# Tuning a minibinder against bacterial cytidine deaminase

The starting design is an 83-residue helical minibinder that lays its third and fourth helices against a bacterial cytidine deaminase. All the structures and outcomes here are computed, not measured.

Target sequence: MARALELARGALAAGEPPFGALVVAPDGAILAEATDEVNGRRDMTWHAEVGAVRRACAAAGPDLRGTTLYTTVEPCPMCFTAAWLARVSRVVFGCTMQEVTRATGGAQRELVVAAAWMNARSGAPLDLLGGVLGARCLELFRGR

Starting binder: SLYEKFLKLFKGAEGEGEIEKVMEKVAEEAEKNNGTLRAASLQQEHIVVRAIFYFEKQGKLEKAAAIQKAMNEELELFYDAMQ

Backbone model:
């Protein structure tokens, strides 16, 4: 999570939303890293999680069983679906989409459909854990 | 280091029984350190995260929560030292 948070700080400094993500192999090796590139790519779908999953799939094939996605903010429905389709085994996140919405007064537009709610209904749930460095991840949005 | 030993055991573990033994050793170490596991590196965090999920799946929710709390405190110290 600390590495994902460094990536998010770098994104913020580069004029992107402060989101960072990485995909980690079963042995702890980093397969891929990404940040939001929405502004730089002019692509509203270029979220950190989608970028990390795409790069990990390119590096290790489309099946990511045994891997863990670390991401600074609870994955939105698009990002959760990307990880789930790739068969990512575990998703670990920092702060929630609801927390970000509250902290930004709605300026950061989040589709607040809980990843846990989608996961429970997916028919093939993955392991999901939030609140890891949550306060530090959320701080990137304060005063935004 | 102790975490390098856990990582090697984890890589060599096959079947549920071997994984369970590794997870029990990880949990014992957390309890010895006031419920704190050292999670200053990504590899250490990766091991601890897997232990959290292991105990959650066994219905040991309080143990999993204690491990997560200790991990988060260590990660916060590590991140703040990096700034």
């Amino acid at each position: 999570m600390a590495r994902a948070l460094e990536l998010a700080r770098g994104a913020l400094a580069a004029g992107e939303p402060p989101f960072g993500a990485l995909v980690v192999a079963p042995d702890g090796a980093i397969l891929a890293e990404a940040t939001d590139e929405v502004n730089g790519r002019r692509d509203m779908t270029w979220h950190a999680e989608v970028g990390a999953v795409r790069r990990a799939c390119a590096a290790a094939g489309p099946d990511l069983r045994g891997t863990t996605l670390y991401t600074t903010v609870e994955p939105c429905p698009m990002c959760f679906t990307a990880a789930w389709l790739a068969r990512v085994s575990r998703v670990v996140f920092g702060c929630t989409m609801q927390e970000v919405t509250r902290a930004t007064g709605g300026a950061q537009r989040e589709l607040v459909v809980a990843a846990a709610w989608m996961n429970a209904r997916s028919g093939a749930p993955l392991d999901l854990l939030g609140g890891v460095l949550g306060a530090r991840c959320l701080e990137l949005f304060r005063g935004r | 280091s102790l975490y390098e030993k856990f990582l090697k055991l984890f890589k060599g573990a096959e079947g549920e029984g071997e994984i369970e033994k590794v997870m029990e050793k990880v949990a014992e170490e957390a309890e010895k350190n006031n419920g704190t596991l050292r999670a200053a590196s990504l590899q250490q965090e990766h091991i601890v995260v897997r232990a959290i999920f292991y105990f959650e799946k066994q219905g040991k929710l309080e143990k999993a929560a204690a491990i997560q709390k200790a991990m988060n405190e260590e990660l916060e110290l590590f991140y703040d030292a990096m700034q």

Binder helix 3 crosses the target's strands. Its Leu42 rests on target Val24, Ile30 and Tyr70, its Glu45 reaches target Met1, and its Phe53 lies against target Arg90 and residues 127 to 129. Helix 4 follows the target loop around Val132 and Leu133, then meets a helical patch that includes target Glu6, Arg9 and Arg136.

Every substitution is in the binder, and each mutant is compared with the parent sequence, meaning the best design up to that point.

## 1. Phe53Glu

The predicted effect of Phe53Glu on binding is strongly unfavorable. In the parent sequence, this helix 3 ring covers target Arg90, Asp127, Leu128 and Leu129, whereas the mutant cannot be placed reliably on the target. Glutamate removes a broad nonpolar surface and would put a negative charge near target Asp127, either of which could be responsible.

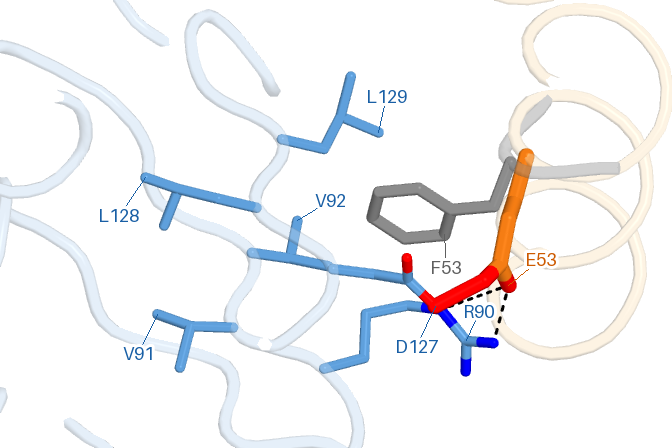
Phe53Glu, with the old side chain in gray, the new one in orange, and target residues including Arg90, Asp127 and Leu129 in blue. Only one of the repeated predictions is pictured each time, with dashes for its possible hydrogen bonds; the description keeps to bonds found in a majority of the models.

## 2. Glu45Asp

With Glu45Asp, the binder's modelled hold on the target is looser. Glu45 hydrogen-bonds to the backbone of target Met1 and lies against both Met1 and Tyr70. Aspartate keeps the charge but is one carbon shorter, and only grazes Tyr70. Other contacts come and go, but the simplest reading is that reach matters here.

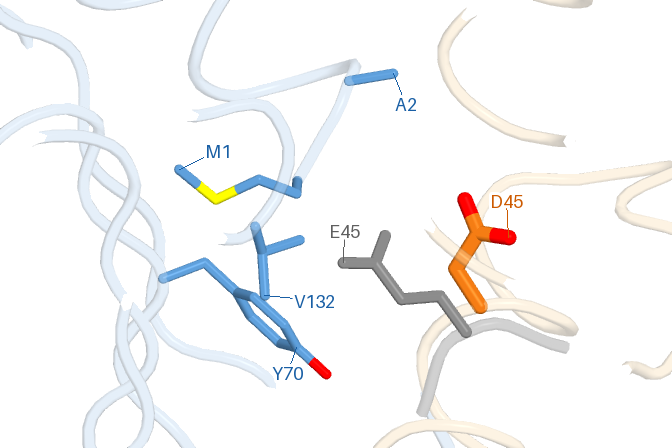
Glu45Asp beside target Met1, Ala2, Tyr70 and Val132.

## 3. Glu45Tyr

The Glu45Tyr interaction is predicted to lose a great deal of strength against the parent sequence. No dependable binding arrangement emerges, so there are no new contacts to inspect. Tyrosine has length, but its rigid, uncharged ring may not fit where glutamate runs past target Tyr70 to Met1.

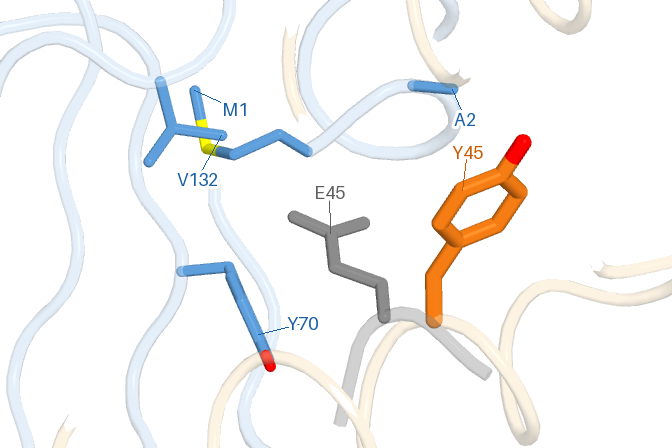
Glu45Tyr with target Met1, Ala2, Tyr70 and Val132.

## 4. Gln44Phe

One would expect the Gln44Phe mutant to bind more tightly than the parent sequence. Neither side chain at this helix 3 position makes steady contact with the target, so there is no direct explanation.

Elsewhere, binder Arg38 gains contact with target Arg3 and a salt bridge to Glu6, while binder Arg50 gains a hydrogen bond to the backbone of target Pro26. The phenylalanine may alter how the helix sits. Gln44Phe is carried forward.

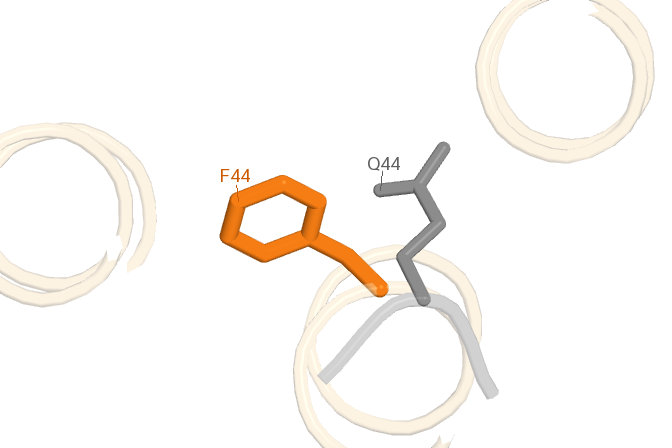
Gln44Phe, with no target residue near enough to be drawn.

## 5. His46Tyr

The computed interaction is essentially unaffected by His46Tyr. Both rings hydrogen-bond to the backbone of target Pro26 and lean on Pro26 and Gly28. Tyrosine also touches target Asp27, but binder Arg50 loses its bond to Pro26. Gain and loss may cancel along this loop, and the parent sequence keeps histidine.

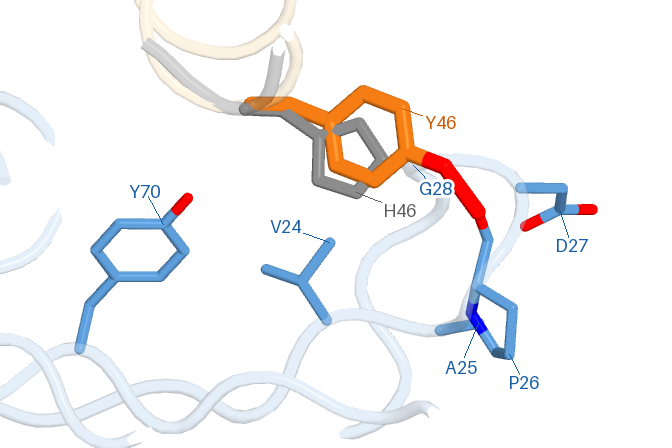
His46Tyr beside target residues Val24 to Gly28 and Tyr70.

## 6. Glu45Val

Glu45Val has a strongly unfavorable effect on predicted binding. Valine still sits against target Tyr70 but gives up Met1, and its side chain cannot form a hydrogen bond. On helix 4, binder Tyr79 and Met82 both lose target Ala2, and Met82 also loses target Glu6. Together with the aspartate and tyrosine results, this suggests that the position needs a polar tip on a long, flexible stem.

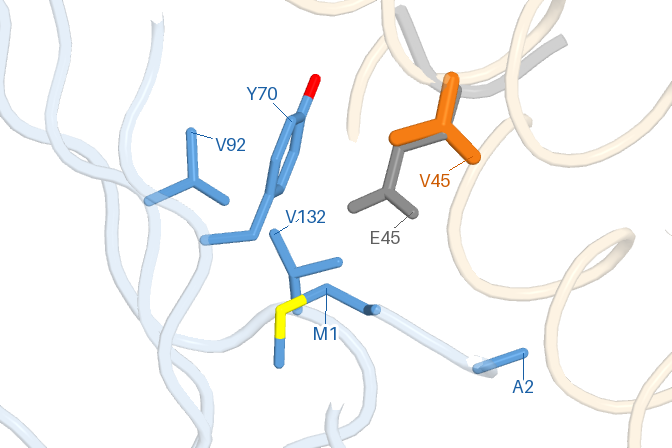
Glu45Val among target Met1, Ala2, Tyr70, Val92 and Val132.

## 7. Phe53Tyr, Met71Trp and Asp80Gln

Combine Phe53Tyr, Met71Trp and Asp80Gln, and the modelled hold is far looser. The mutant has no trustworthy placement on the target. It adds a hydroxyl to the ring covering the target's strands, puts a bulky indole where methionine met target Val132, and removes the charge that paired with target Arg136. This mutant alone cannot separate those effects.

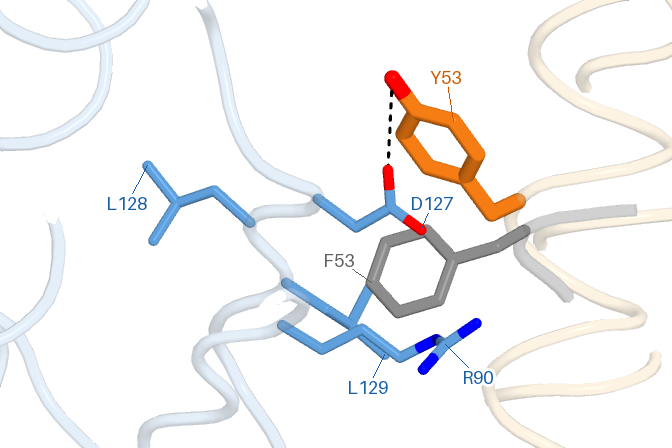
Phe53Tyr with target Arg90, Asp127, Leu128 and Leu129.

## 8. Met71Gln

With Met71Gln, the predicted interaction loses much of the parent sequence's strength. Met71, on helix 4, rests against target Val132, which glutamine only brushes. Binder Arg38 also loses target Arg3, and binder Tyr79 and Met82 lose target Ala2. The two side chains are similar in length, so the likely problem is offering a polar amide to a nonpolar valine.

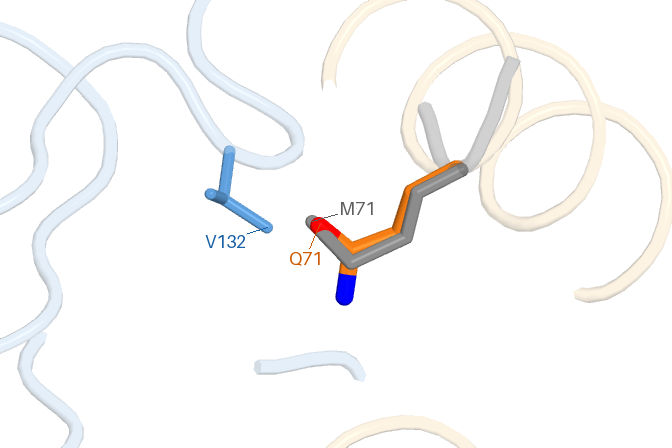
Met71Gln next to target Val132.

## 9. Arg38Ser, Glu56Arg and Gln83Phe

The mutant carrying Arg38Ser, Glu56Arg and Gln83Phe is expected to bind much more tightly than the parent sequence. On helix 3, Arg38 had a salt bridge to target Glu6 but sat near the like charge of target Arg3. Serine hydrogen-bonds to Glu6 without that repulsion. Further along, Glu56 hardly reached target Leu129, whereas arginine donates a hydrogen bond to the backbone of target Leu128.

At the binder's C-terminus, Gln83 only skimmed target Arg9, while phenylalanine lies against both Glu6 and Arg9, whose carbon stems can support a ring. Binder Leu42 also gains target Leu22 and Val24, although binder Arg50 and Tyr79 give up packing against target Arg90 and Ala2, respectively. Each substitution is plausible, but none can be credited separately. All three join Gln44Phe in the parent sequence.

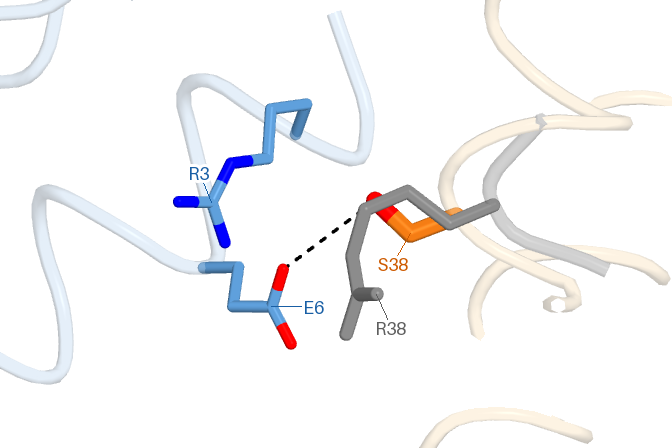
Arg38Ser with target Arg3 and Glu6.

## 10. Phe53Leu

The modelled interaction suffers badly with Phe53Leu. Leucine keeps target Arg90 and Asp127 but no longer reaches Leu128 or Leu129. Binder Val49 picks up target Leu129, evidently without making up the difference. Being hydrophobic seems insufficient here, and the breadth of the phenyl ring probably matters.

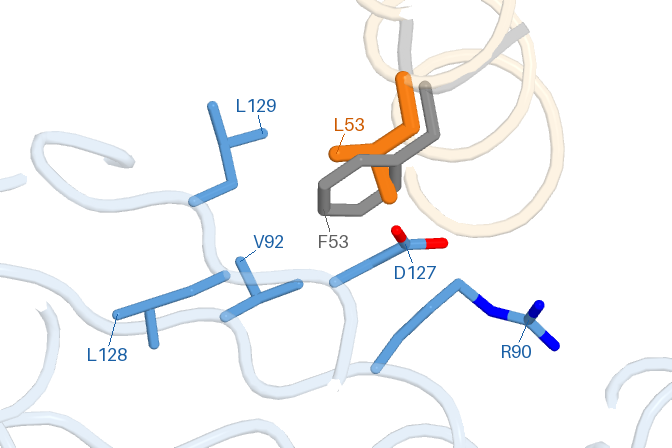
Phe53Leu facing target Arg90, Val92 and Asp127 to Leu129.

## 11. Ile52Leu

The computed effect of Ile52Leu on binding is unfavorable. Both isomers contact target Leu129 from helix 3, so the contacts do not explain the result. Moving the branch point may subtly worsen the fit.

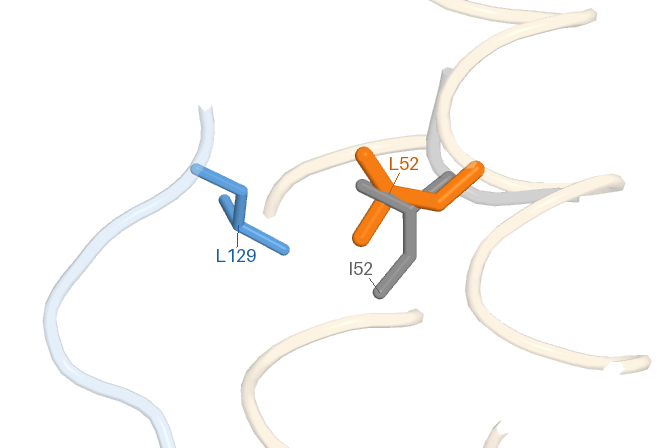
Ile52Leu against target Leu129.

## 12. Phe53Lys

With Phe53Lys, the predicted hold on the target is far looser, and no convincing complex forms. Lysine might in principle pair with target Asp127, but it would also lie near target Arg90, and it has no flat face for Leu128 and Leu129. Since both charges fare badly, loss of the ring is the likely common cause.

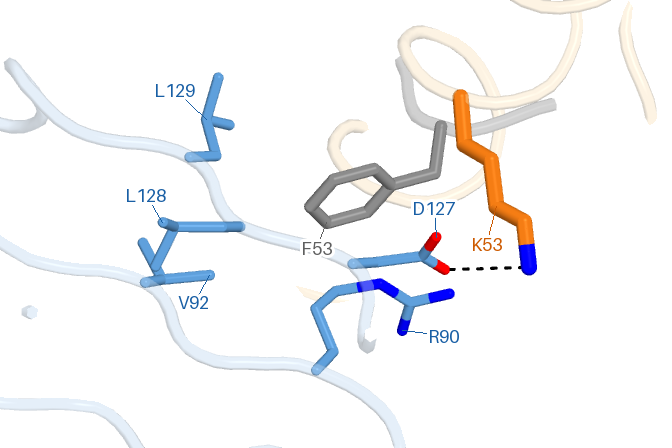
Phe53Lys near target Arg90, Val92 and Asp127 to Leu129.

## 13. Glu16Asp, Ser38Ala and Phe83Gln

The mutant with Glu16Asp, Ser38Ala and Phe83Gln is predicted to lose a lot of strength against the parent sequence. Position 16, on helix 2, has no steady target contact with either side chain. Ala38 lacks the hydroxyl that bonded to target Glu6, and Gln83 trades the ring's contact with target Glu6 and Arg9 for a glancing touch on Arg9.

Binder Gln43 does gain a hydrogen bond to the backbone of target Gly28. The losses around target Glu6 probably outweigh it, though no single substitution can be blamed.

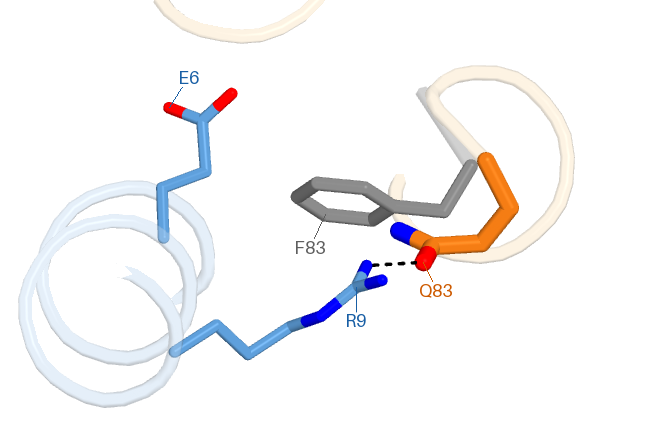
Phe83Gln beside target Glu6 and Arg9.

## 14. Glu76Tyr

One would expect Glu76Tyr to bind much more weakly than the parent sequence. Glu76, on helix 4, lies against target Leu133 and Arg136 and forms a salt bridge with the arginine. Tyrosine keeps that packing, adds target Ala135, and hydrogen-bonds to the backbone of target Gly134 and Ala135.

However, the salt bridge disappears, and binder Leu42 loses target Val24. The charge pair appears to be worth more than the added contacts.

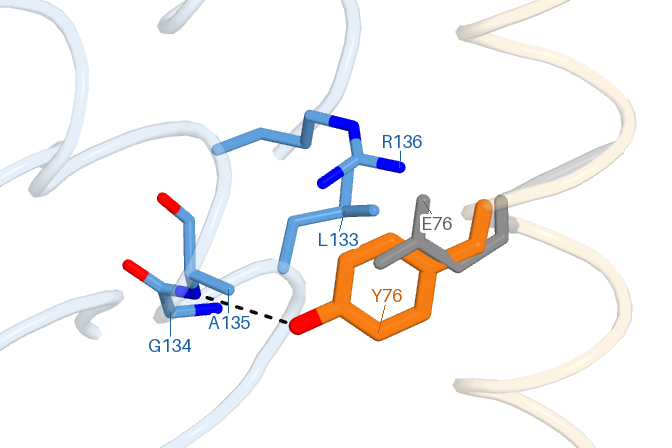
Glu76Tyr along target Leu133, Gly134, Ala135 and Arg136.

## 15. Glu76Met

The predicted interaction suffers heavily with Glu76Met. Methionine retains target Leu133 but loses Arg136 altogether, and binder Asn72 drops its hydrogen bond to the backbone of target Gly131. Two quite different neutral side chains now give the same outcome, which strengthens the case for a negative charge here.

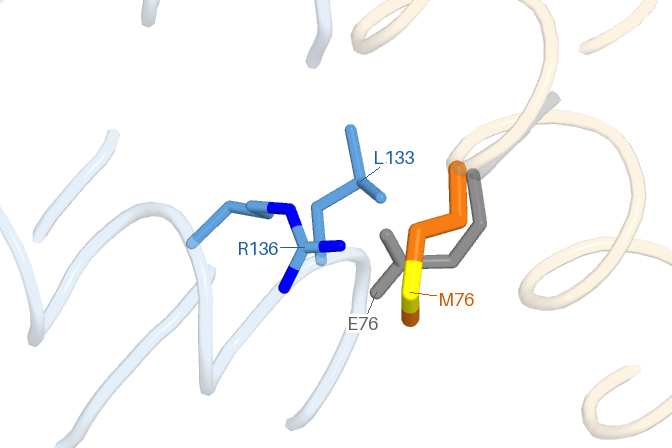
Glu76Met with target Leu133 and Arg136.

## 16. Phe53Tyr

On its own, Phe53Tyr has a strongly unfavorable effect on computed binding. Tyrosine hydrogen-bonds to the backbone of target Asp127, Leu128 and Leu129, but it stops packing against Leu129, and binder Arg56 loses its bond to target Leu128.

The hydroxyl may compete with Arg56 for that backbone, and burying it also means stripping away its water. This substitution could account for mutant 7 as well, although the parent sequence was different there.

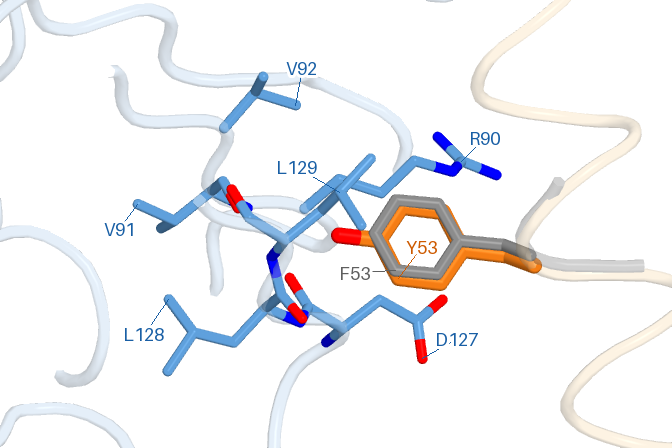
Phe53Tyr beside target Arg90 to Val92 and Asp127 to Leu129.

## 17. Tyr79Asn

Make the Tyr79Asn substitution, and the modelled hold is far looser. From helix 4, Tyr79 rests on target Leu5 and Arg136 and hydrogen-bonds to target Arg9. Asparagine scarcely reaches any of them. It can form hydrogen bonds too, but is presumably too short to span this patch.

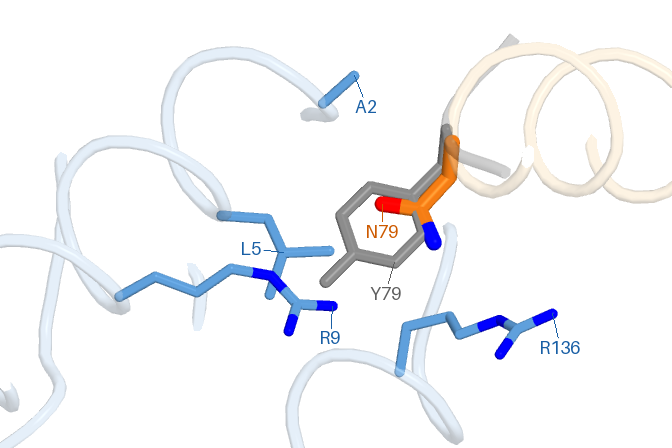
Tyr79Asn among target Ala2, Leu5, Arg9 and Arg136.

## The resulting design

The best design overall is mutant 9, which differs from the start by Arg38Ser, Gln44Phe, Glu56Arg and Gln83Phe. Its predicted binding is far better than that of the starting design, and its interface is modelled with confidence.

Final binder: SLYEKFLKLFKGAEGEGEIEKVMEKVAEEAEKNNGTLSAASLQFEHIVVRAIFYFRKQGKLEKAAAIQKAMNEELELFYDAMF

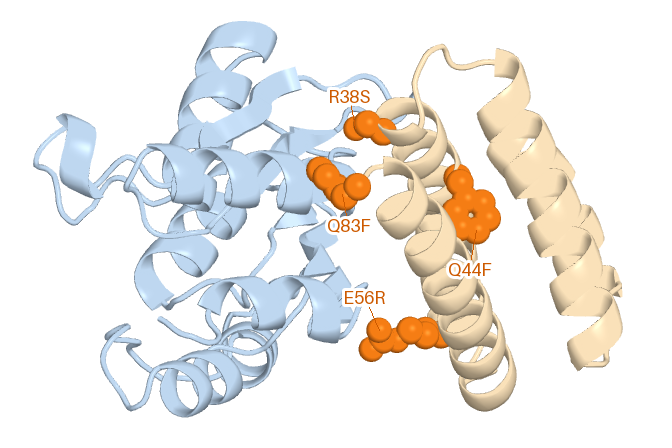
The whole final complex, with the target in pale blue, the binder in pale orange, and side chains that differ from the start as orange spheres.

## What this target wants from a binder

On binder helix 3, the predictions favor phenylalanine at 53, giving a broad, nonpolar ring over target Arg90 and Asp127 to Leu129. They prefer isoleucine to leucine at 52, and a glutamate at 45 that can reach the backbone of target Met1. Position 46 accepts histidine or tyrosine, while phenylalanine is favored at 44 despite having no steady target contact.

On helix 4, they favor nonpolar Met71 against target Val132, negatively charged Glu76 opposite target Arg136, and the long, hydroxyl-tipped Tyr79 spanning target Leu5, Arg9 and Arg136. Binder Ser38, Arg56 and Phe83 are favored as a set, supplying a small hydrogen-bond donor for target Glu6, a long donor for the backbone of target Leu128, and a ring against target Glu6 and Arg9.

The predictions argue against adding charge or a hydroxyl at binder position 53, shrinking 45, 53 or 79, putting a bulky ring at 45, making 71 polar, or neutralizing 76. They also give no reason to chase extra hydrogen bonds at the expense of existing packing or a salt bridge, since tyrosine makes that trade at both 53 and 76 and is predicted to bind far more weakly each time.